The target is glutamyl-tRNA synthetase from Lactobacillaceae, or possibly one domain of it. Its site is mostly helical, with exposed hydrophobic side chains among polar and acidic ones, bordered by a proline-containing loop. The binder is a nanobody, and each variant is compared with the best design so far, called the reference. All structures and binding effects are computed rather than measured, and may be mistaken.

Target sequence: MPYKLKVKTDGKETIYERKEAPMLENLLDALKVQRQEIVMYSDPKKLPTDKDNERLLSLRAEFAANFWKNGLTKKDVLSGVTAIEGLTSIVNAINETLGSPLSEDDLEEKKDNEKPKK

Starting nanobody: EVQVVESGGGLVQPGGSLRLSCAASGFTVPPVKINWGWYRQAPGNQHERVAIILHNGITFYPDSVKGRFTISRDNAKNTGYLQMNSLKSEDTAVYYCAASSPFNPSRYYWGQGTQVTVSS

Backbone model:
Amino acid sequence: MPYKLKVKTDGKETIYERKEAPMLENLLDALKVQRQEIVMYSDPKKLPTDKDNERLLSLRAEFAANFWKNGLTKKDVLSGVTAIEGLTSIVNAINETLGSPLSEDDLEEKKDNEKPKK
Amino acid sequence: EVQVVESGGGLVQPGGSLRLSCAASGFTVPPVKINWGWYRQAPGNQHERVAIILHNGITFYPDSVKGRFTISRDNAKNTGYLQMNSLKSEDTAVYYCAASSPFNPSRYYWGQGTQVTVSS
Repeated sequence: MPYKLKVKTDGKETIYERKEAPMLENLLDALKVQRQEIVMYSDPKKLPTDKDNERLLSLRAEFAANFWKNGLTKKDVLSGVTAIEGLTSIVNAINETLGSPLSEDDLEEKKDNEKPKK
Repeated sequence: EVQVVESGGGLVQPGGSLRLSCAASGFTVPPVKINWGWYRQAPGNQHERVAIILHNGITFYPDSVKGRFTISRDNAKNTGYLQMNSLKSEDTAVYYCAASSPFNPSRYYWGQGTQVTVSS
């Protein structure tokens, strides 16, 4: 299942594509994102701060650069990926890397009869 | 403009149950799942989060309500719920719903609150 990310650099839009499954290096990055979310909500008397937001966004951008590769840098992600559509693509890739059933249930297109294939 | 409205508060006897509802509207980007939180504040006390469900399904409850309160959601209706069972007098408080986008979690959209009173 190909993963796609649109990135605009210097007025030029590039579509990065990954056709391979997430690798263990991607899982390490995804776990950092998950840990940041767990930490920022672990104290019921505290609300997430702007610093928490910045750290979370930075970790998501780092995941994306290492996931899509092909010369894509964390800086390119932060400056060239849109805040809604592009970030949704990154979050979905993180969830699939972690094995989240929500990404499969929410975003999967209809499949025929679930036959053993591949 | 994002708006958040709670309902379902009221007066209940100890040991009773209530179900709170929270409706959110005006989020710019459906179909993004949002984070839902429930907070409470009694007079003279700090506010306390009593439940949260994150966009990815992760939940947290403090020990004071664990096993008694259950957060849930209906993403199609953009609605969050808090089922409160085995209510105690110390649960008496104003309960607030909070909603946020997982893309900007420090930006909170709060309702005006609904009173829950547990009294014999």

Residues are numbered sequentially along each chain, not by an antibody scheme, and all edits are to the nanobody.

## S106R

In CDR3, S106R replaces a serine that rests against target Thr49 and hydrogen-bonds to Asp50 and Asn53. Predicted affinity falls. The arginine forms a salt bridge with Asp50, but the pose shifts and the binder's bonds to Asn53 from positions 104 and 106 disappear. The long side chain probably fits poorly here despite its complementary charge.

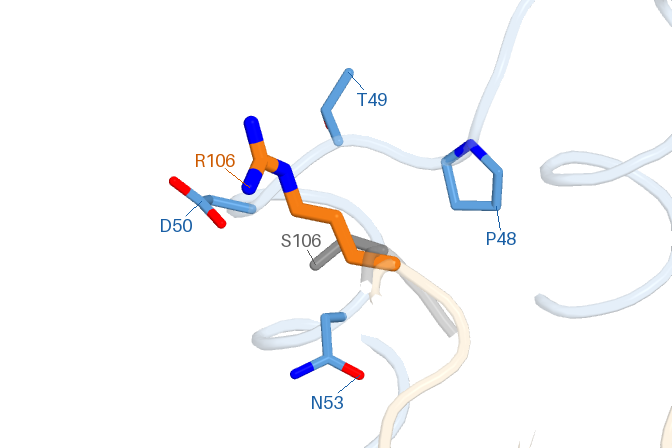
S106R beside target Thr49, Asp50 and Asn53, with the old side chain gray, the new one orange and target residues blue. The close-ups each come from a single predicted structure, whose polar contacts are dashed; the discussion ignores those that don't recur across predictions.

## N35R, F60Y and P102A

N35R changes a hydrogen-bond partner of target Tyr41, F60Y a ring lying against Ile38 and Tyr41, and P102A a residue whose backbone bonds to target Arg60. Predicted binding is much weaker. Both hydrogen bonds persist, but binder Tyr60 only grazes its neighbours. That lost packing may contribute, although the edits cannot be separated.

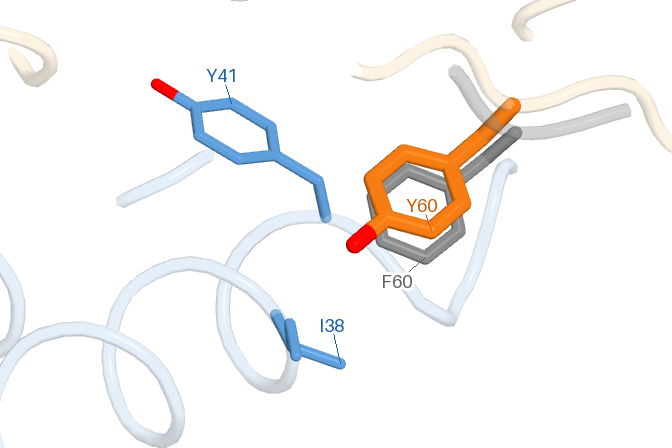
F60Y with target Ile38 and Tyr41.

## F60I

F60I exchanges the same CDR2 phenylalanine, in contact with target Ile38 and Tyr41, for isoleucine. Predicted affinity rises, and this variant becomes the reference. The isoleucine touches only Ile38, while framework Gln46 reaches target Lys45 and framework Arg49 gains bonds to the backbone of target Asp43 and Lys46. A smaller residue may let the framework settle against this loop.

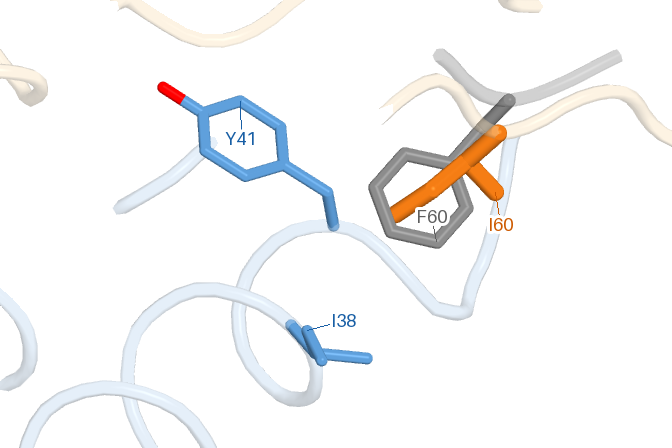
F60I with target Ile38 and Tyr41.

## L54Y, I58V and S106D

L54Y alters a contact with target Glu37 and Tyr41, I58V one with Gln34 and Ile38, and S106D the serine bonded to Asp50 and Asn53. The variant comes out far behind in the prediction. It cannot be placed reliably on the target, so contacts offer no explanation, though repulsion between the new aspartate and target Asp50 is conceivable.

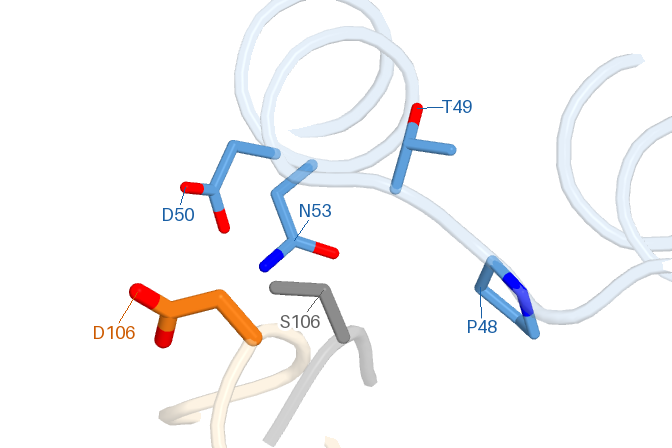
S106D, laid onto the reference pose, near target Asp50 and Asn53.

## K33E, I58D and F103Y

K33E changes a lysine with no consistent partner in this reference, I58D the isoleucine against target Gln34 and Ile38, and F103Y the ring on target Leu87, Thr88 and Val91. Predicted binding is reduced. In a shifted pose, the aspartate bonds to Gln34 and the backbone of target Leu102, and the tyrosine adds bonds to Thr88. These polar contacts may not repay the hydrophobic packing lost at position 58.

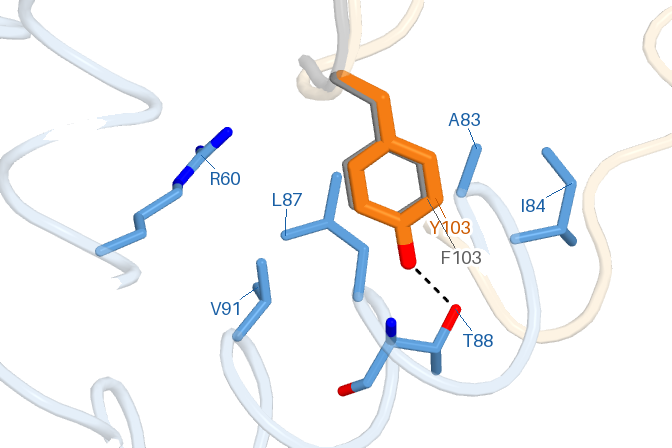
F103Y with target Leu87, Thr88 and Val91.

## S106A

S106A removes the hydroxyl from the serine that meets target Thr49, Asp50 and Asn53. Predicted binding is essentially unchanged, and the reference stays. Alanine keeps only the Thr49 contact, suggesting that small size matters more here than hydrogen bonding.

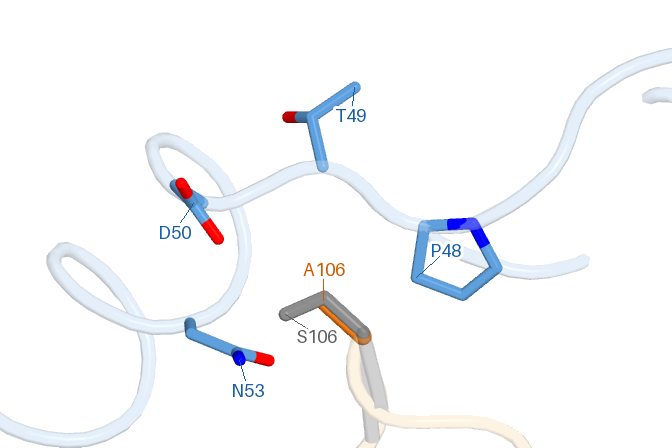
S106A with target Thr49, Asp50 and Asn53.

## I60W

I60W puts tryptophan in place of the isoleucine on target Ile38. Predicted affinity falls. The ring lies against target Pro44 instead, and framework Gln46 and Pro62 lose their contacts with that loop. As with phenylalanine, bulk seems to obstruct the framework's approach.

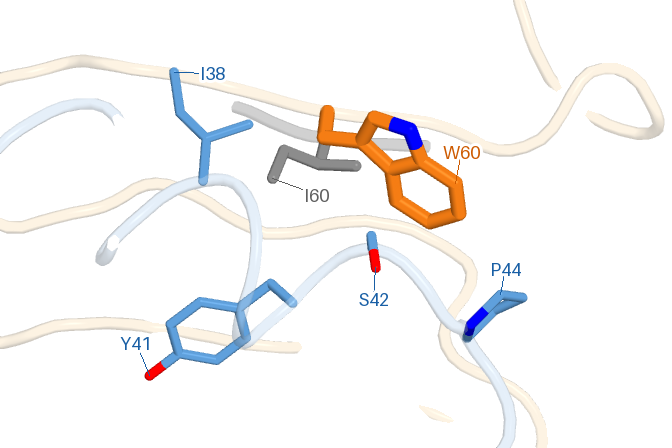
I60W with target Ile38, Tyr41 and Pro44.

## H55F, S100M and P105Y

H55F replaces a histidine bonded to target Glu37, S100M a serine that skims Tyr41, and P105Y a proline seated on Met40 and Asn53. Predicted binding is greatly reduced. The phenylalanine meets target Val91 and the tyrosine extends to Leu56, but binder positions 55 and 104 lose their bonds to Glu37 and Asn53, respectively. Lost polar pairing and crowding of CDR3 could both contribute.

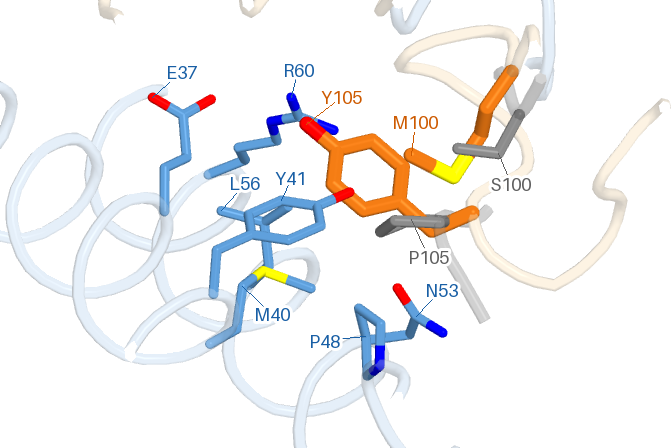
P105Y and S100M with target Met40, Tyr41, Asn53 and Leu56.

## V29E, I52F and S100I

V29E changes the valine on target Ile84, while I52F and S100I change residues in close and marginal contact, respectively, with target Tyr41. The prediction puts this variant behind. The pose moves and the glutamate scarcely reaches Ile84, while the Tyr41 contacts remain similar. A charge facing a hydrophobic residue is one possible cause.

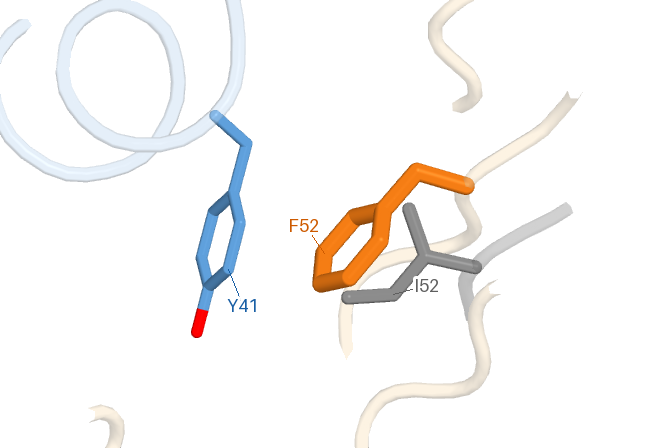
I52F with target Tyr41.

## L54V

L54V shortens the CDR2 leucine lying against target Glu37 and Tyr41. Predicted affinity holds about level, and the edit is not kept. Valine retains Tyr41 in a shifted pose, so the leucine's reach to Glu37 appears dispensable.

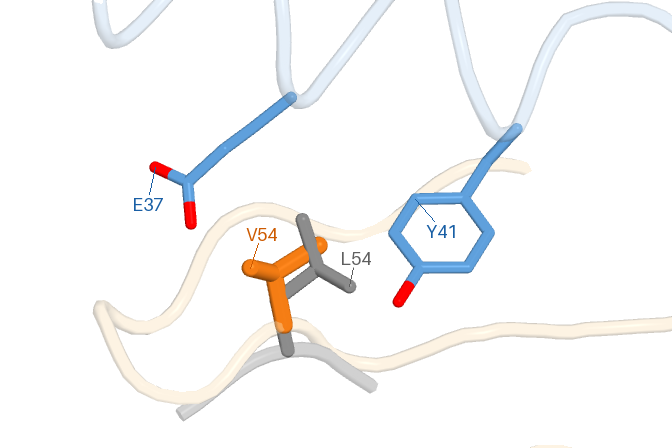
L54V with target Glu37 and Tyr41.

## P105A

P105A replaces the CDR3 proline on target Met40 and Asn53. Predicted binding is about the same, leaving the reference in place. Alanine gives up that packing but bonds to Asn53 through its backbone, which may compensate.

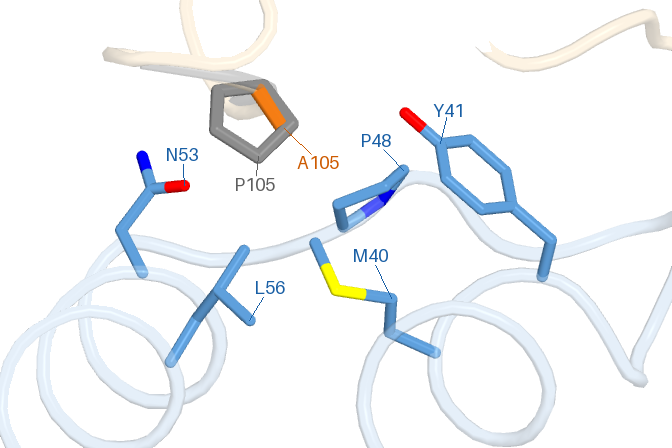
P105A with target Met40 and Asn53.

## P105R

P105R substitutes arginine for the same proline on target Met40 and Asn53. Predicted binding is weaker. The arginine retains only Asn53, the pose shifts, and binder Asn104 and Ser106 lose contacts. A long, charged residue probably unsettles this stretch of CDR3.

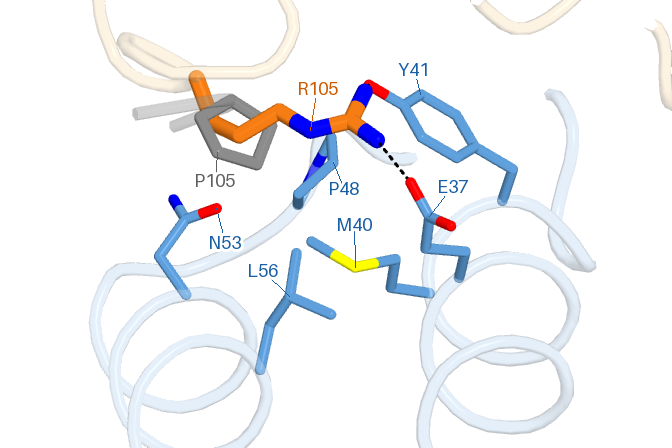
P105R with target Met40, Tyr41 and Asn53.

## Y108R

Y108R replaces a CDR3 tyrosine that covers target Leu47 and Pro48 and bonds to the Pro48 backbone. The variant comes out ahead in the prediction and is carried forward. Arginine preserves the Leu47 contact and the hydrogen bond. No new contact explains the gain, though positive charge may suit the nearby acidic surface.

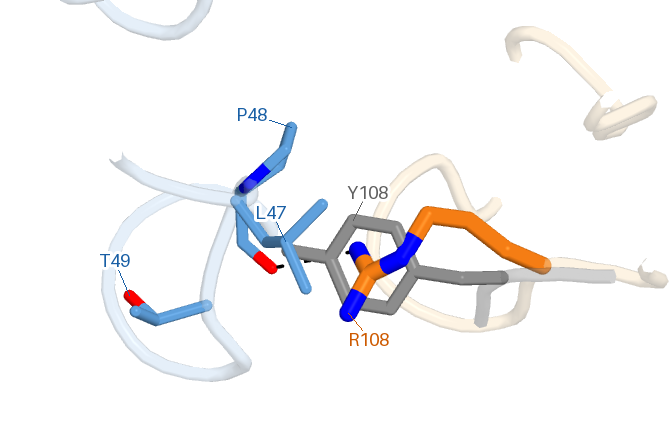
Y108R with target Leu47, Pro48 and Thr49.

## P105D

P105D places aspartate where proline now touches target Met40, Asn53 and Leu56. Predicted affinity falls. The aspartate bonds to target Tyr41 and, through its backbone, to Asn53, but binder Asn104 and Ser106 again lose contacts. This partly hydrophobic spot seems to disfavor either charge.

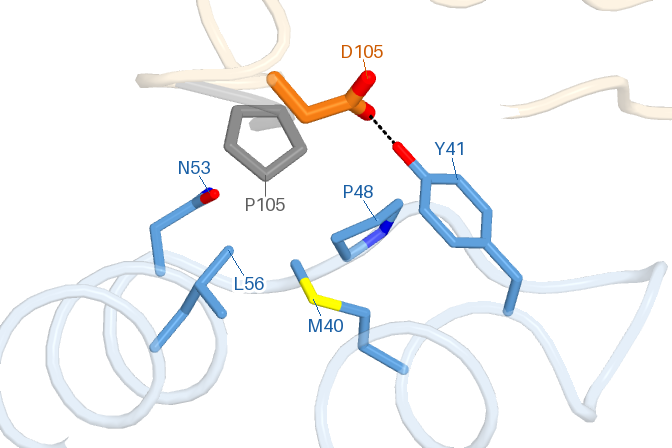
P105D with target Met40, Tyr41, Asn53 and Leu56.

## N56Y

N56Y enlarges a CDR2 asparagine that only brushes target Gln34, Glu37, Asn95 and Ser100. Predicted binding is reduced. The tyrosine lies against target Gln34, Glu37, Asn95 and Leu98 and bonds to Glu37, so the contacts do not account for the decline.

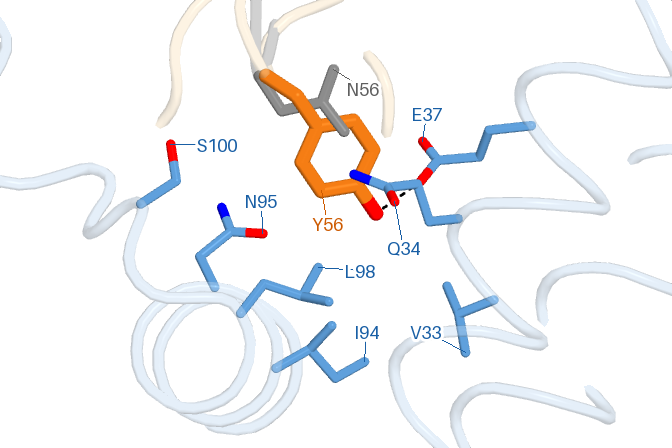
N56Y, with the old binder laid onto the new pose, near target Gln34, Glu37, Asn95 and Leu98.

## N104R

N104R changes the CDR3 asparagine bonded to target Asn53. Predicted affinity is little altered, and the reference is retained. The arginine hardly meets Asn53, implying that this bond alone contributes little.

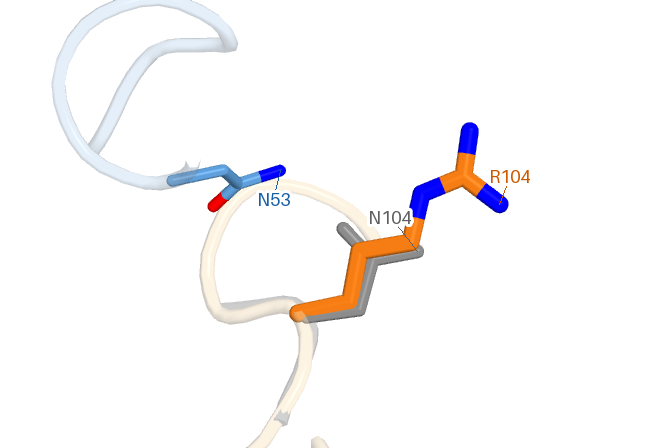
N104R with target Asn53.

## K33Y, P102A and R108P

K33Y replaces a CDR1 lysine that grazes target Leu102 and Ser103, P102A the proline bonded to target Arg60, and R108P the arginine at target Leu47 and Pro48. Predicted binding is improved, and all three edits enter the reference. In a shifted pose, the tyrosine lies against target Thr88, Val91 and Leu102 and bonds to Asn92. The alanine keeps the backbone bond, while the new proline has no lasting partner. Binder Arg107 gains a salt bridge to target Asp50 as binder Ser106 releases Asn53. The aromatic packing is a plausible source of the gain, but no variant isolates it.

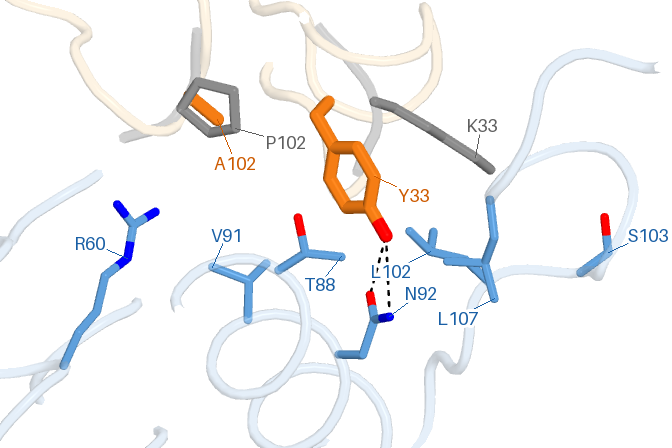
K33Y and P102A with target Arg60, Thr88, Val91, Asn92 and Leu102.

## V32S, I60F and A102P

V32S changes a valine against target Leu102 and Asp106, I60F the isoleucine on Ile38, and A102P the alanine bonded to Arg60. Predicted affinity falls sharply. The serine makes little contact, the phenylalanine touches target Ile38 and Tyr41, and the proline keeps the backbone bond. Binder Tyr33 loses its bond to target Asn92, and binder Arg49 the two it gained with F60I. Both CDR1 and the framework appear to sit less well.

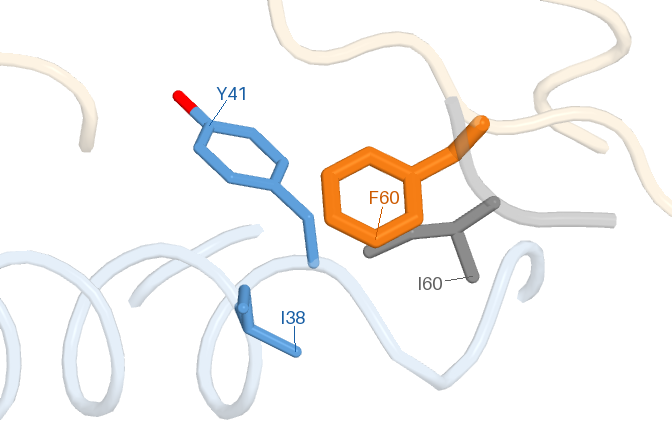
I60F with target Ile38 and Tyr41.

## The resulting interface

The best design carries K33Y, F60I, P102A and Y108P relative to the start. Its predicted binding is far stronger than the start's, and its interface is modelled with confidence.

Final nanobody: EVQVVESGGGLVQPGGSLRLSCAASGFTVPPVYINWGWYRQAPGNQHERVAIILHNGITIYPDSVKGRFTISRDNAKNTGYLQMNSLKSEDTAVYYCAASSAFNPSRPYWGQGTQVTVSS

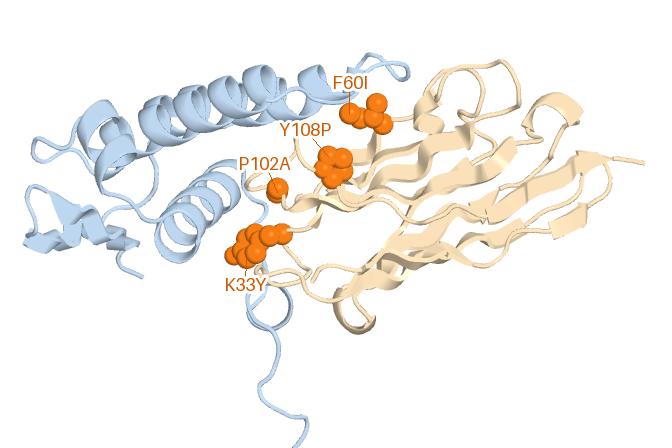
The final complex, with the target pale blue, the binder pale orange and side chains that differ from the start as orange spheres.

The predictions favor a binder that covers the target's hydrophobic patches. Aromatic binder residues 33 and 103 share the surface around target Thr88 and Val91, flanked by valines at 29 and 32. Aliphatic binder residues 52, 54, 58 and 60 cover target Ile38 and Tyr41, while binder His55 bonds to target Glu37 and framework Arg49 holds the backbone of the target loop. Of these, position 60 has the clearest evidence, with isoleucine preferred to phenylalanine or tryptophan.

Near target Asn53, the predictions favor small, uncharged residues: proline or alanine at binder position 105, and serine or alanine at 106. Position 108 needs no aromatic ring. The choices to avoid are large rings at 56 and 60, charge or bulk at 105 and 106 and, more tentatively, polar replacements for hydrophobic contacts, even when they add hydrogen bonds.